# Editing an antibody against a PqqD family protein from Croceicoccus

Target sequence: MISKCEGSYVETEVDGEVVLMNVDTGTFFSLEGTALDVWKAIDGAHDEAGIAALLAPQFDESEAQIAQHVGEFIASLAEAGLVQKTAP

Starting Fv, numbered sequentially along each chain: VH: QVQLVQSGAEVKKPGSSVKVSCKASGGTKRANMQSWVRQAPGQGLEYLGWIFPLFWFAKYNEKFKGRVTITADKSTSTAYMELSSLRSEDTAVYYCARSANRHYSDDGVLDYWGQGTMVTVSS VL: DVVMTQSPLSLPVTLGQPASISCRSSQSGAKDDPYSYLYWFQQRPGQSPRRLIYKDSKRDSGVPDRFSGSGSGTDFTLKISRVEAEDVGVYYCMQRWKATPTFGQGTKLEIK

Folding the sequences together gives this model.
Amino acid sequence: MISKCEGSYVETEVDGEVVLMNVDTGTFFSLEGTALDVWKAIDGAHDEAGIAALLAPQFDESEAQIAQHVGEFIASLAEAGLVQKTAP
Amino acid sequence: QVQLVQSGAEVKKPGSSVKVSCKASGGTKRANMQSWVRQAPGQGLEYLGWIFPLFWFAKYNEKFKGRVTITADKSTSTAYMELSSLRSEDTAVYYCARSANRHYSDDGVLDYWGQGTMVTVSS
Amino acid sequence: DVVMTQSPLSLPVTLGQPASISCRSSQSGAKDDPYSYLYWFQQRPGQSPRRLIYKDSKRDSGVPDRFSGSGSGTDFTLKISRVEAEDVGVYYCMQRWKATPTFGQGTKLEIK
């Protein structure tokens, strides 16, 4: 399951984008479009495939291709300390 | 392209304060984290701290606790570093550096540097 | 407290020959800290530092492929496969440990 690391980051919305910052390092993301949709779908109740399935109706790509893009982005968020994986 | 332009060289007496500015231009202004690093003559690099103006959030190297203040003016895209109670060992070139948005670049850590500001502390 | 130790501190090299710079961390931060990466910076004489390598081994844009970074845990290496005259300068490793980045002492590369 994928969850947000509550207490490790701050976020705010500016001009339709969400800016995330790790409070310890200052590493940050500016999220819009699909990246923002992924961030909003991270709720601790879904793994990467589950998140991809939630988003799949919005796109022309296959669910497998969407899962690959979601997985790459989640890995980037995890490297920045903004999300974590938990065992089912 | 991001450009970081710093204020000019300063000569200060011991016990006084110095405030160095760093103006950013180019790139996206919205998500801008700026760091401060110094280099004493003939010496290596020493990290002072960073600021993220969007969140009004700054962190400092513990070595400089109480002497360094980092601020920003978002309307002018300018960050400032103020060092107080100056000593002769604070003589150094002071650099600002920027970390870019990780989503649209590599990891962005310290990928742009200002030209440096020489601060000389002498009696 | 993380201490970054570079060796050698002075590195005279003949043009066209390889060079290798070592960086050792006092703690293995990379395995247990998702924010802990190693970076390499170059400072040419009279210039500001320039990032060369990020995330242990990835070359920055515009950095020649003769530069490579490797290593993990506590031991990291910057290699230059064939030193050119423009490579003269001081090289710094840096590791981020939480919010307090730490630089090595620097390695001065000179042409013999």

All structures and binding effects here are predicted by computation, and none has been measured.

## The heavy-chain loops and CDR-L1

Step 1. The starting design has no reliable placement on the target, so its contacts are unknown. What does shrinking a CDR-H2 tryptophan with heavy W50N do?

Result: Predicted affinity is lower. The variant cannot be placed either, so contacts offer no explanation.

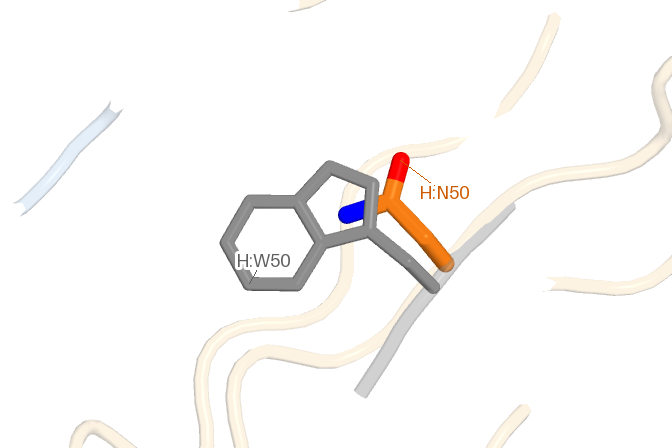
Heavy W50N, with the old binder overlaid on the new pose: old side chain gray, new orange, and no target residue (blue in other close-ups) near enough to draw. Only one of the repeated predictions is pictured each time, with dashes for its possible hydrogen bonds; the text goes by what most predictions agree on, which may be fewer bonds.

Step 2. With the old contacts still unknown, how does heavy A31L/F55Y with light Y35N fare?

Result: The set is computed to be unfavorable, and the binding mode stays unresolved.

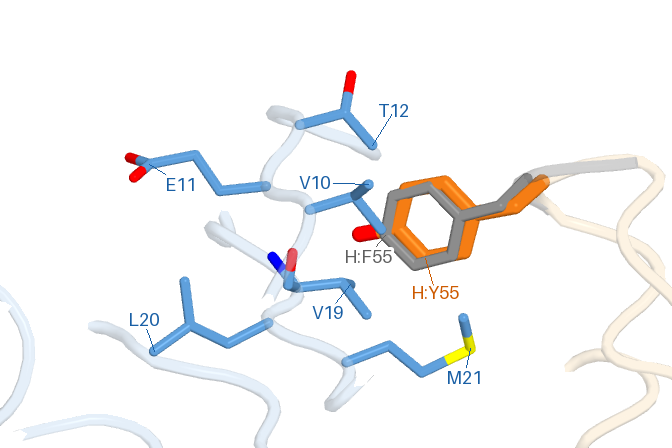
Heavy F55Y beside target Val10, Glu11, Thr12, Val19, Leu20 and Met21.

Step 3. What about heavy F57I/S105K/D106Y, spanning CDR-H2 and CDR-H3 of the same starting design?

Result: Predicted affinity is higher, and this becomes the current lead. A defined pose emerges, with heavy Ile57 against target Met21, while heavy Lys105 and Tyr106 make no lasting contact. Isoleucine plausibly suits the nonpolar methionine, but no single edit can be credited.

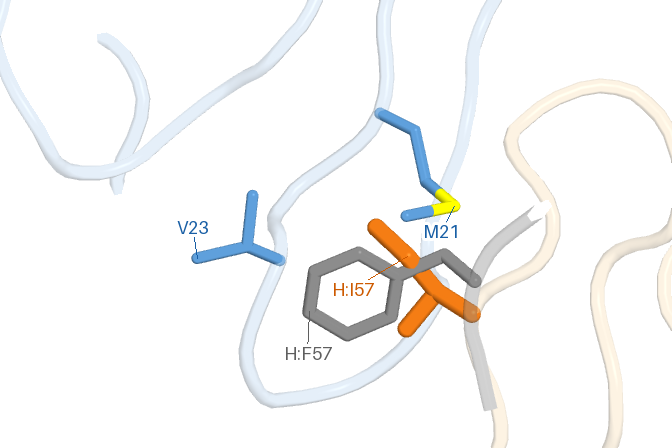
Heavy F57I with target Met21 and Val23.

## Around CDR-H2 and the target's strands

Step 4. Heavy Phe55 covers target Val10, Glu11, Thr12, Val19 and Met21, heavy Ser99 grazes target Phe28, and heavy Tyr104 rests on target Glu72. What follows from heavy F55I/S99K/Y104F?

Result: The combination is predicted to be strongly deleterious, leaving no dependable pose. Losing the broad ring at heavy position 55 may matter, as may the added charge or the missing hydroxyl.

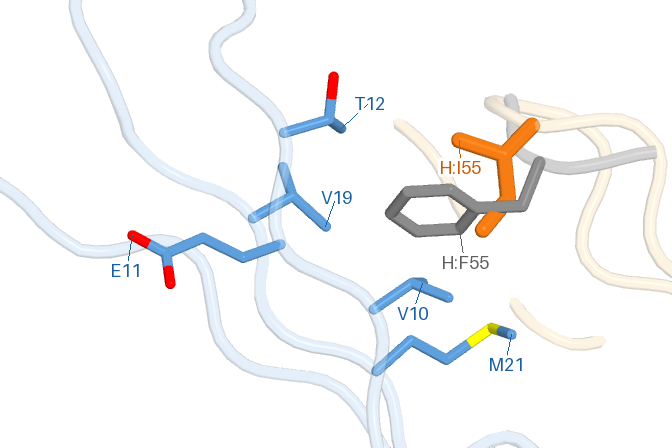
Heavy F55I with target Val10, Glu11, Thr12, Val19 and Met21.

Step 5. Heavy Phe52 sits against target Val19, Met21 and Phe28. How does heavy F52L compare?

Result: Predicted affinity is much lower, and the placement becomes uncertain. Leucine is also hydrophobic, so this patch probably needs the ring's size and flat shape.

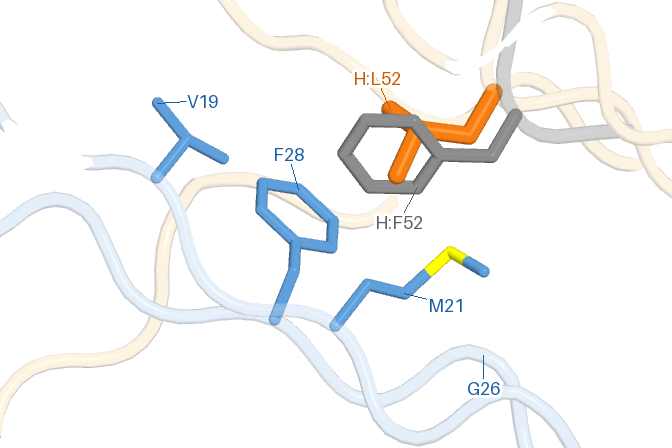
Heavy F52L among target Val19, Met21, Gly26 and Phe28.

Step 6. Heavy Leu54 contacts target Thr12, Val14 and Val19. What does heavy L54Q do?

Result: The edit is computed to be unfavorable, with no clear binding mode. Glutamine's polar amide likely suits the two valines poorly, since their side chains offer no hydrogen bonds.

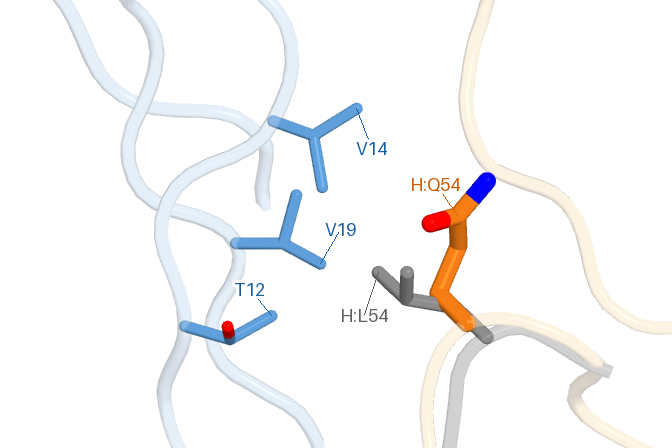
Heavy L54Q beside target Thr12, Val14 and Val19.

Step 7. Heavy Met33 meets target Gly26, heavy Trp50 covers target Thr25 and Gly26, and light Arg96 brushes target Thr25 and Thr27. How does heavy M33S/W50S with light R96Y fare?

Result: Predicted affinity is far lower, and no reliable pose remains. Two small serines may leave a gap over target Gly26, though the light edit could also contribute.

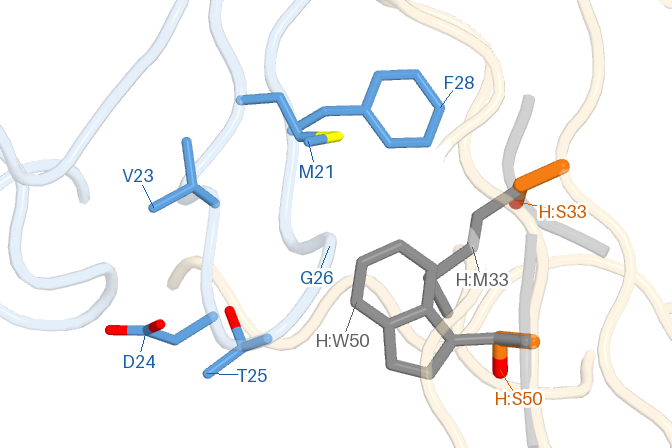
Heavy M33S/W50S overlaid on the earlier pose, near target Met21, Thr25, Gly26 and Phe28.

## Around the light-chain loops and CDR-H3

Step 8. Light Ala99 in CDR-L3 just reaches target Asp24. What is the effect of light A99S?

Result: The edit is predicted to be beneficial and joins the current lead. Serine's contact with target Asp24 is just as marginal. A hydroxyl may suit this polar edge, but the contacts do not explain the gain.

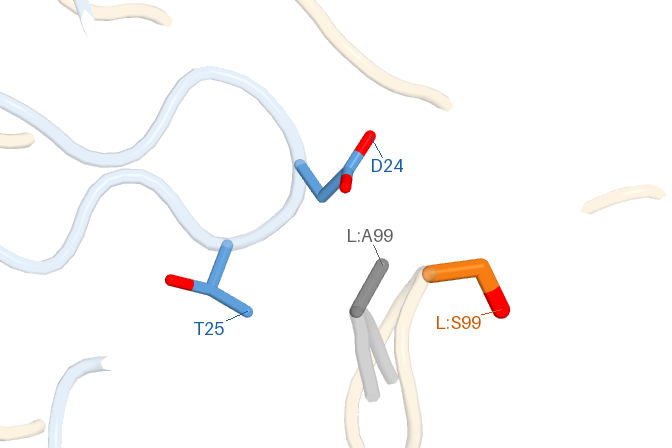
Light A99S near target Asp24 and Thr25.

Step 9. Heavy Val109 in CDR-H3 has no consistent target contact. What happens with the bulkier heavy V109W?

Result: Predicted affinity is lower. Heavy Trp109 reaches target Gly26, while light Tyr35 gives up packing and a hydrogen bond with target Asn22 and rests on target Glu79. The large ring may shift the neighboring light chain, but the source of the penalty is unclear.

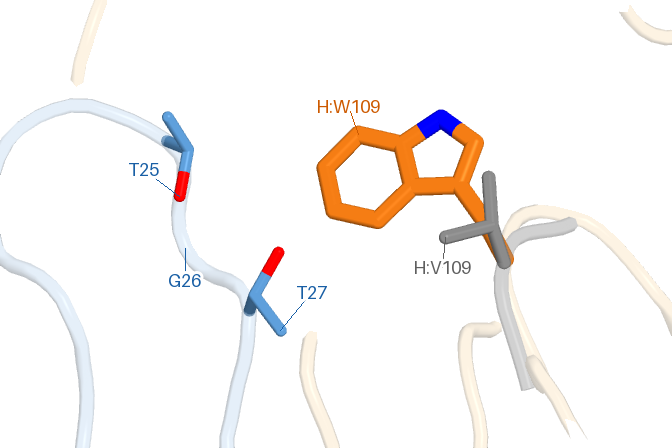
Heavy V109W with target Thr25, Gly26 and Thr27.

Step 10. Heavy Asn32 grazes target Phe28, light Lys55 forms a salt bridge with target Glu79, and light Arg96 now hydrogen-bonds to target Thr27. What comes of heavy N32I with light K55N/R96Y?

Result: The set is computed to be highly unfavorable and cannot be placed reliably. Removing two positive partners of an acidic target is a plausible cause, although no edit is isolated.

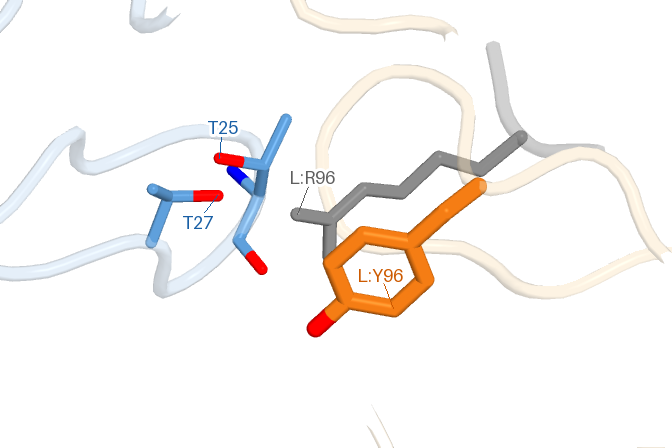
Light R96Y overlaid on the earlier pose, beside target Thr25 and Thr27.

Step 11. Light Pro34 in CDR-L1 leans on target Glu79. How does light P34G compare?

Result: The edit is predicted to be roughly neutral, and proline stays. Glycine skims target Ala78, Glu79 and Gly81, while light Tyr35 leaves target Asn22 and Thr25 for Glu79. This edge seems to tolerate some rearrangement.

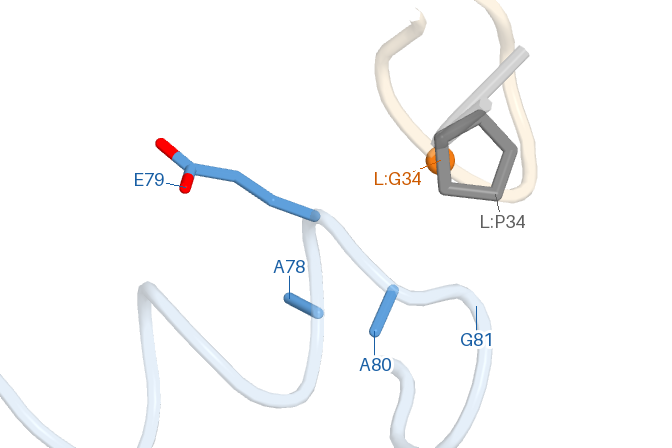
Light P34G near target Ala78, Glu79, Ala80 and Gly81.

## Around CDR-H1 and CDR-H2

Step 12. Heavy Asn32 has only a glancing contact with target Phe28. What does heavy N32F do?

Result: Predicted affinity is higher, and the edit is kept. The new ring itself hardly meets target Phe28, but heavy Ala31 now settles against that residue, suggesting an indirect effect on loop shape. Light Tyr35 loses its contacts with target Asn22 and Thr25, so these appear dispensable.

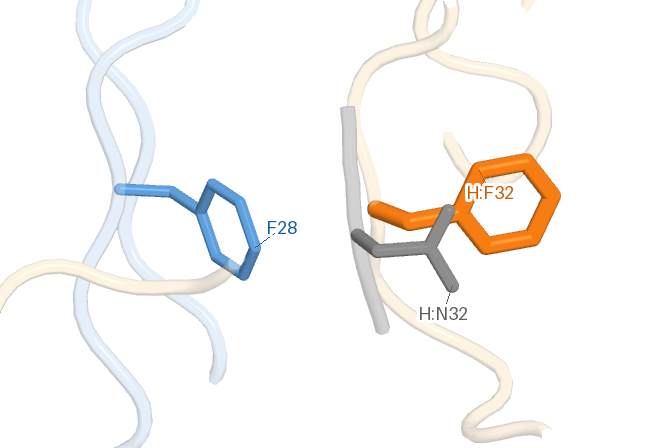
Heavy N32F with target Phe28.

Step 13. Heavy Leu54 still lies on target Thr12, Val14 and Val19. What about heavy L54R?

Result: The edit is predicted to be strongly deleterious. Arginine retains only target Thr12, and gains elsewhere, including a salt bridge from heavy Lys59 to target Asp24, do not compensate. As with glutamine, a polar group seems a poor match for the valines.

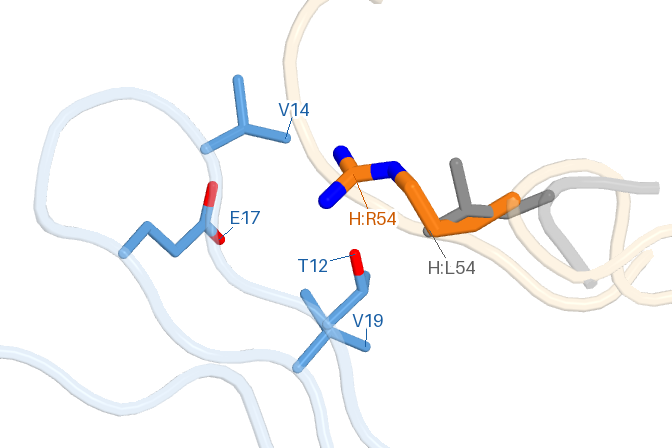
Heavy L54R beside target Thr12, Val14, Glu17 and Val19.

Step 14. Heavy Ala31 touches target Val19 and Phe28, heavy Met33 meets target Gly26, and heavy Val109 lacks a stable target partner. How does heavy A31K/M33I/V109W fare?

Result: The trio is computed to be favorable and enters the current lead. Heavy Lys31 lies along target Val14 and Val19, forming a salt bridge with target Glu17 and a hydrogen bond with target Ser30. Heavy Ile33 contacts target Gly26 and Phe28, and heavy Trp109 reaches the same glycine.

Elsewhere, heavy Tyr104 gains target Phe29 and Phe73, light Arg96 hydrogen-bonds to the target Thr25 backbone, and heavy Arg102 releases target Thr27 and Phe28. Since heavy V109W alone is unfavorable in an earlier lead, the CDR-H1 edits may supply the gain or help accommodate the tryptophan.

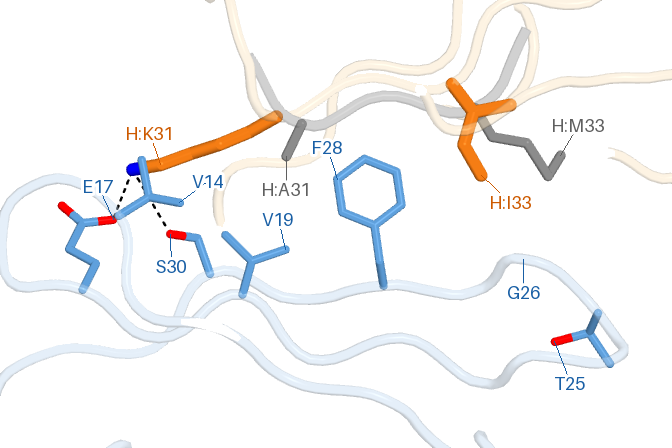
Heavy A31K/M33I with target Val14, Glu17, Val19, Gly26, Phe28 and Ser30.

Step 15. Heavy Ile57 rests on target Val10 and Met21, heavy Lys105 grazes target Glu72, and light Trp97 brushes target Asp24 and Thr25. What follows from heavy I57D/K105H with light W97H?

Result: Predicted affinity is much lower, with no trustworthy pose. Burying aspartate against nonpolar side chains is probably costly, though the histidines may share responsibility.

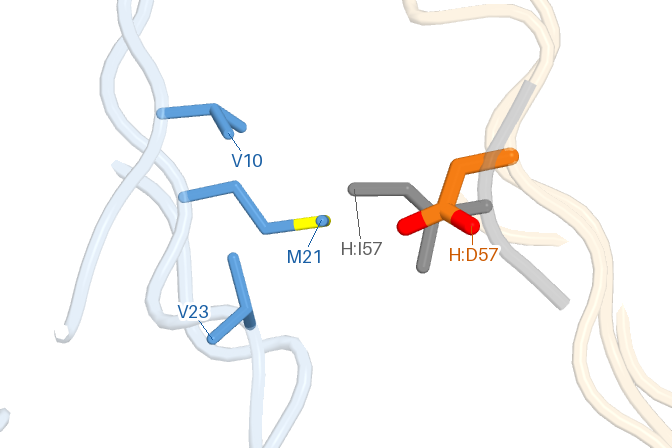
Heavy I57D near target Val10, Met21 and Val23.

## The whole interface

The best design carries heavy A31K/N32F/M33I/F57I/S105K/D106Y/V109W and light A99S. Its predicted affinity is far higher than the start's, and its interface is modelled with moderate confidence.

Final sequence: VH: QVQLVQSGAEVKKPGSSVKVSCKASGGTKRKFIQSWVRQAPGQGLEYLGWIFPLFWIAKYNEKFKGRVTITADKSTSTAYMELSSLRSEDTAVYYCARSANRHYKYDGWLDYWGQGTMVTVSS VL: DVVMTQSPLSLPVTLGQPASISCRSSQSGAKDDPYSYLYWFQQRPGQSPRRLIYKDSKRDSGVPDRFSGSGSGTDFTLKISRVEAEDVGVYYCMQRWKSTPTFGQGTKLEIK

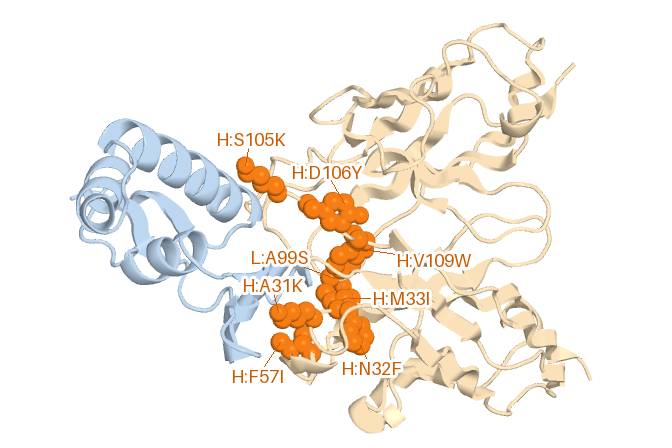
The final complex, with the target pale blue, the binder pale orange and side chains that differ from the start as orange spheres.

The predictions favor hydrophobic CDR-H2 side chains over target Val10, Val14, Val19, Met21 and Phe28. Single edits support aromatic heavy Trp50 and Phe52 and aliphatic heavy Leu54. Evidence for heavy Phe55, Ile57 and Ile33 comes only from combined edits, while heavy Phe32 seems to help indirectly.

Around that core, the models favor polar partners: heavy Lys31 for target Glu17, light Arg96 for target Thr25 and Thr27, light Tyr35 and Tyr37 for target Glu79, and light Ser99 near target Asp24. They argue against shrinking the core aromatics or putting polar or charged side chains at heavy position 54, and probably at 57.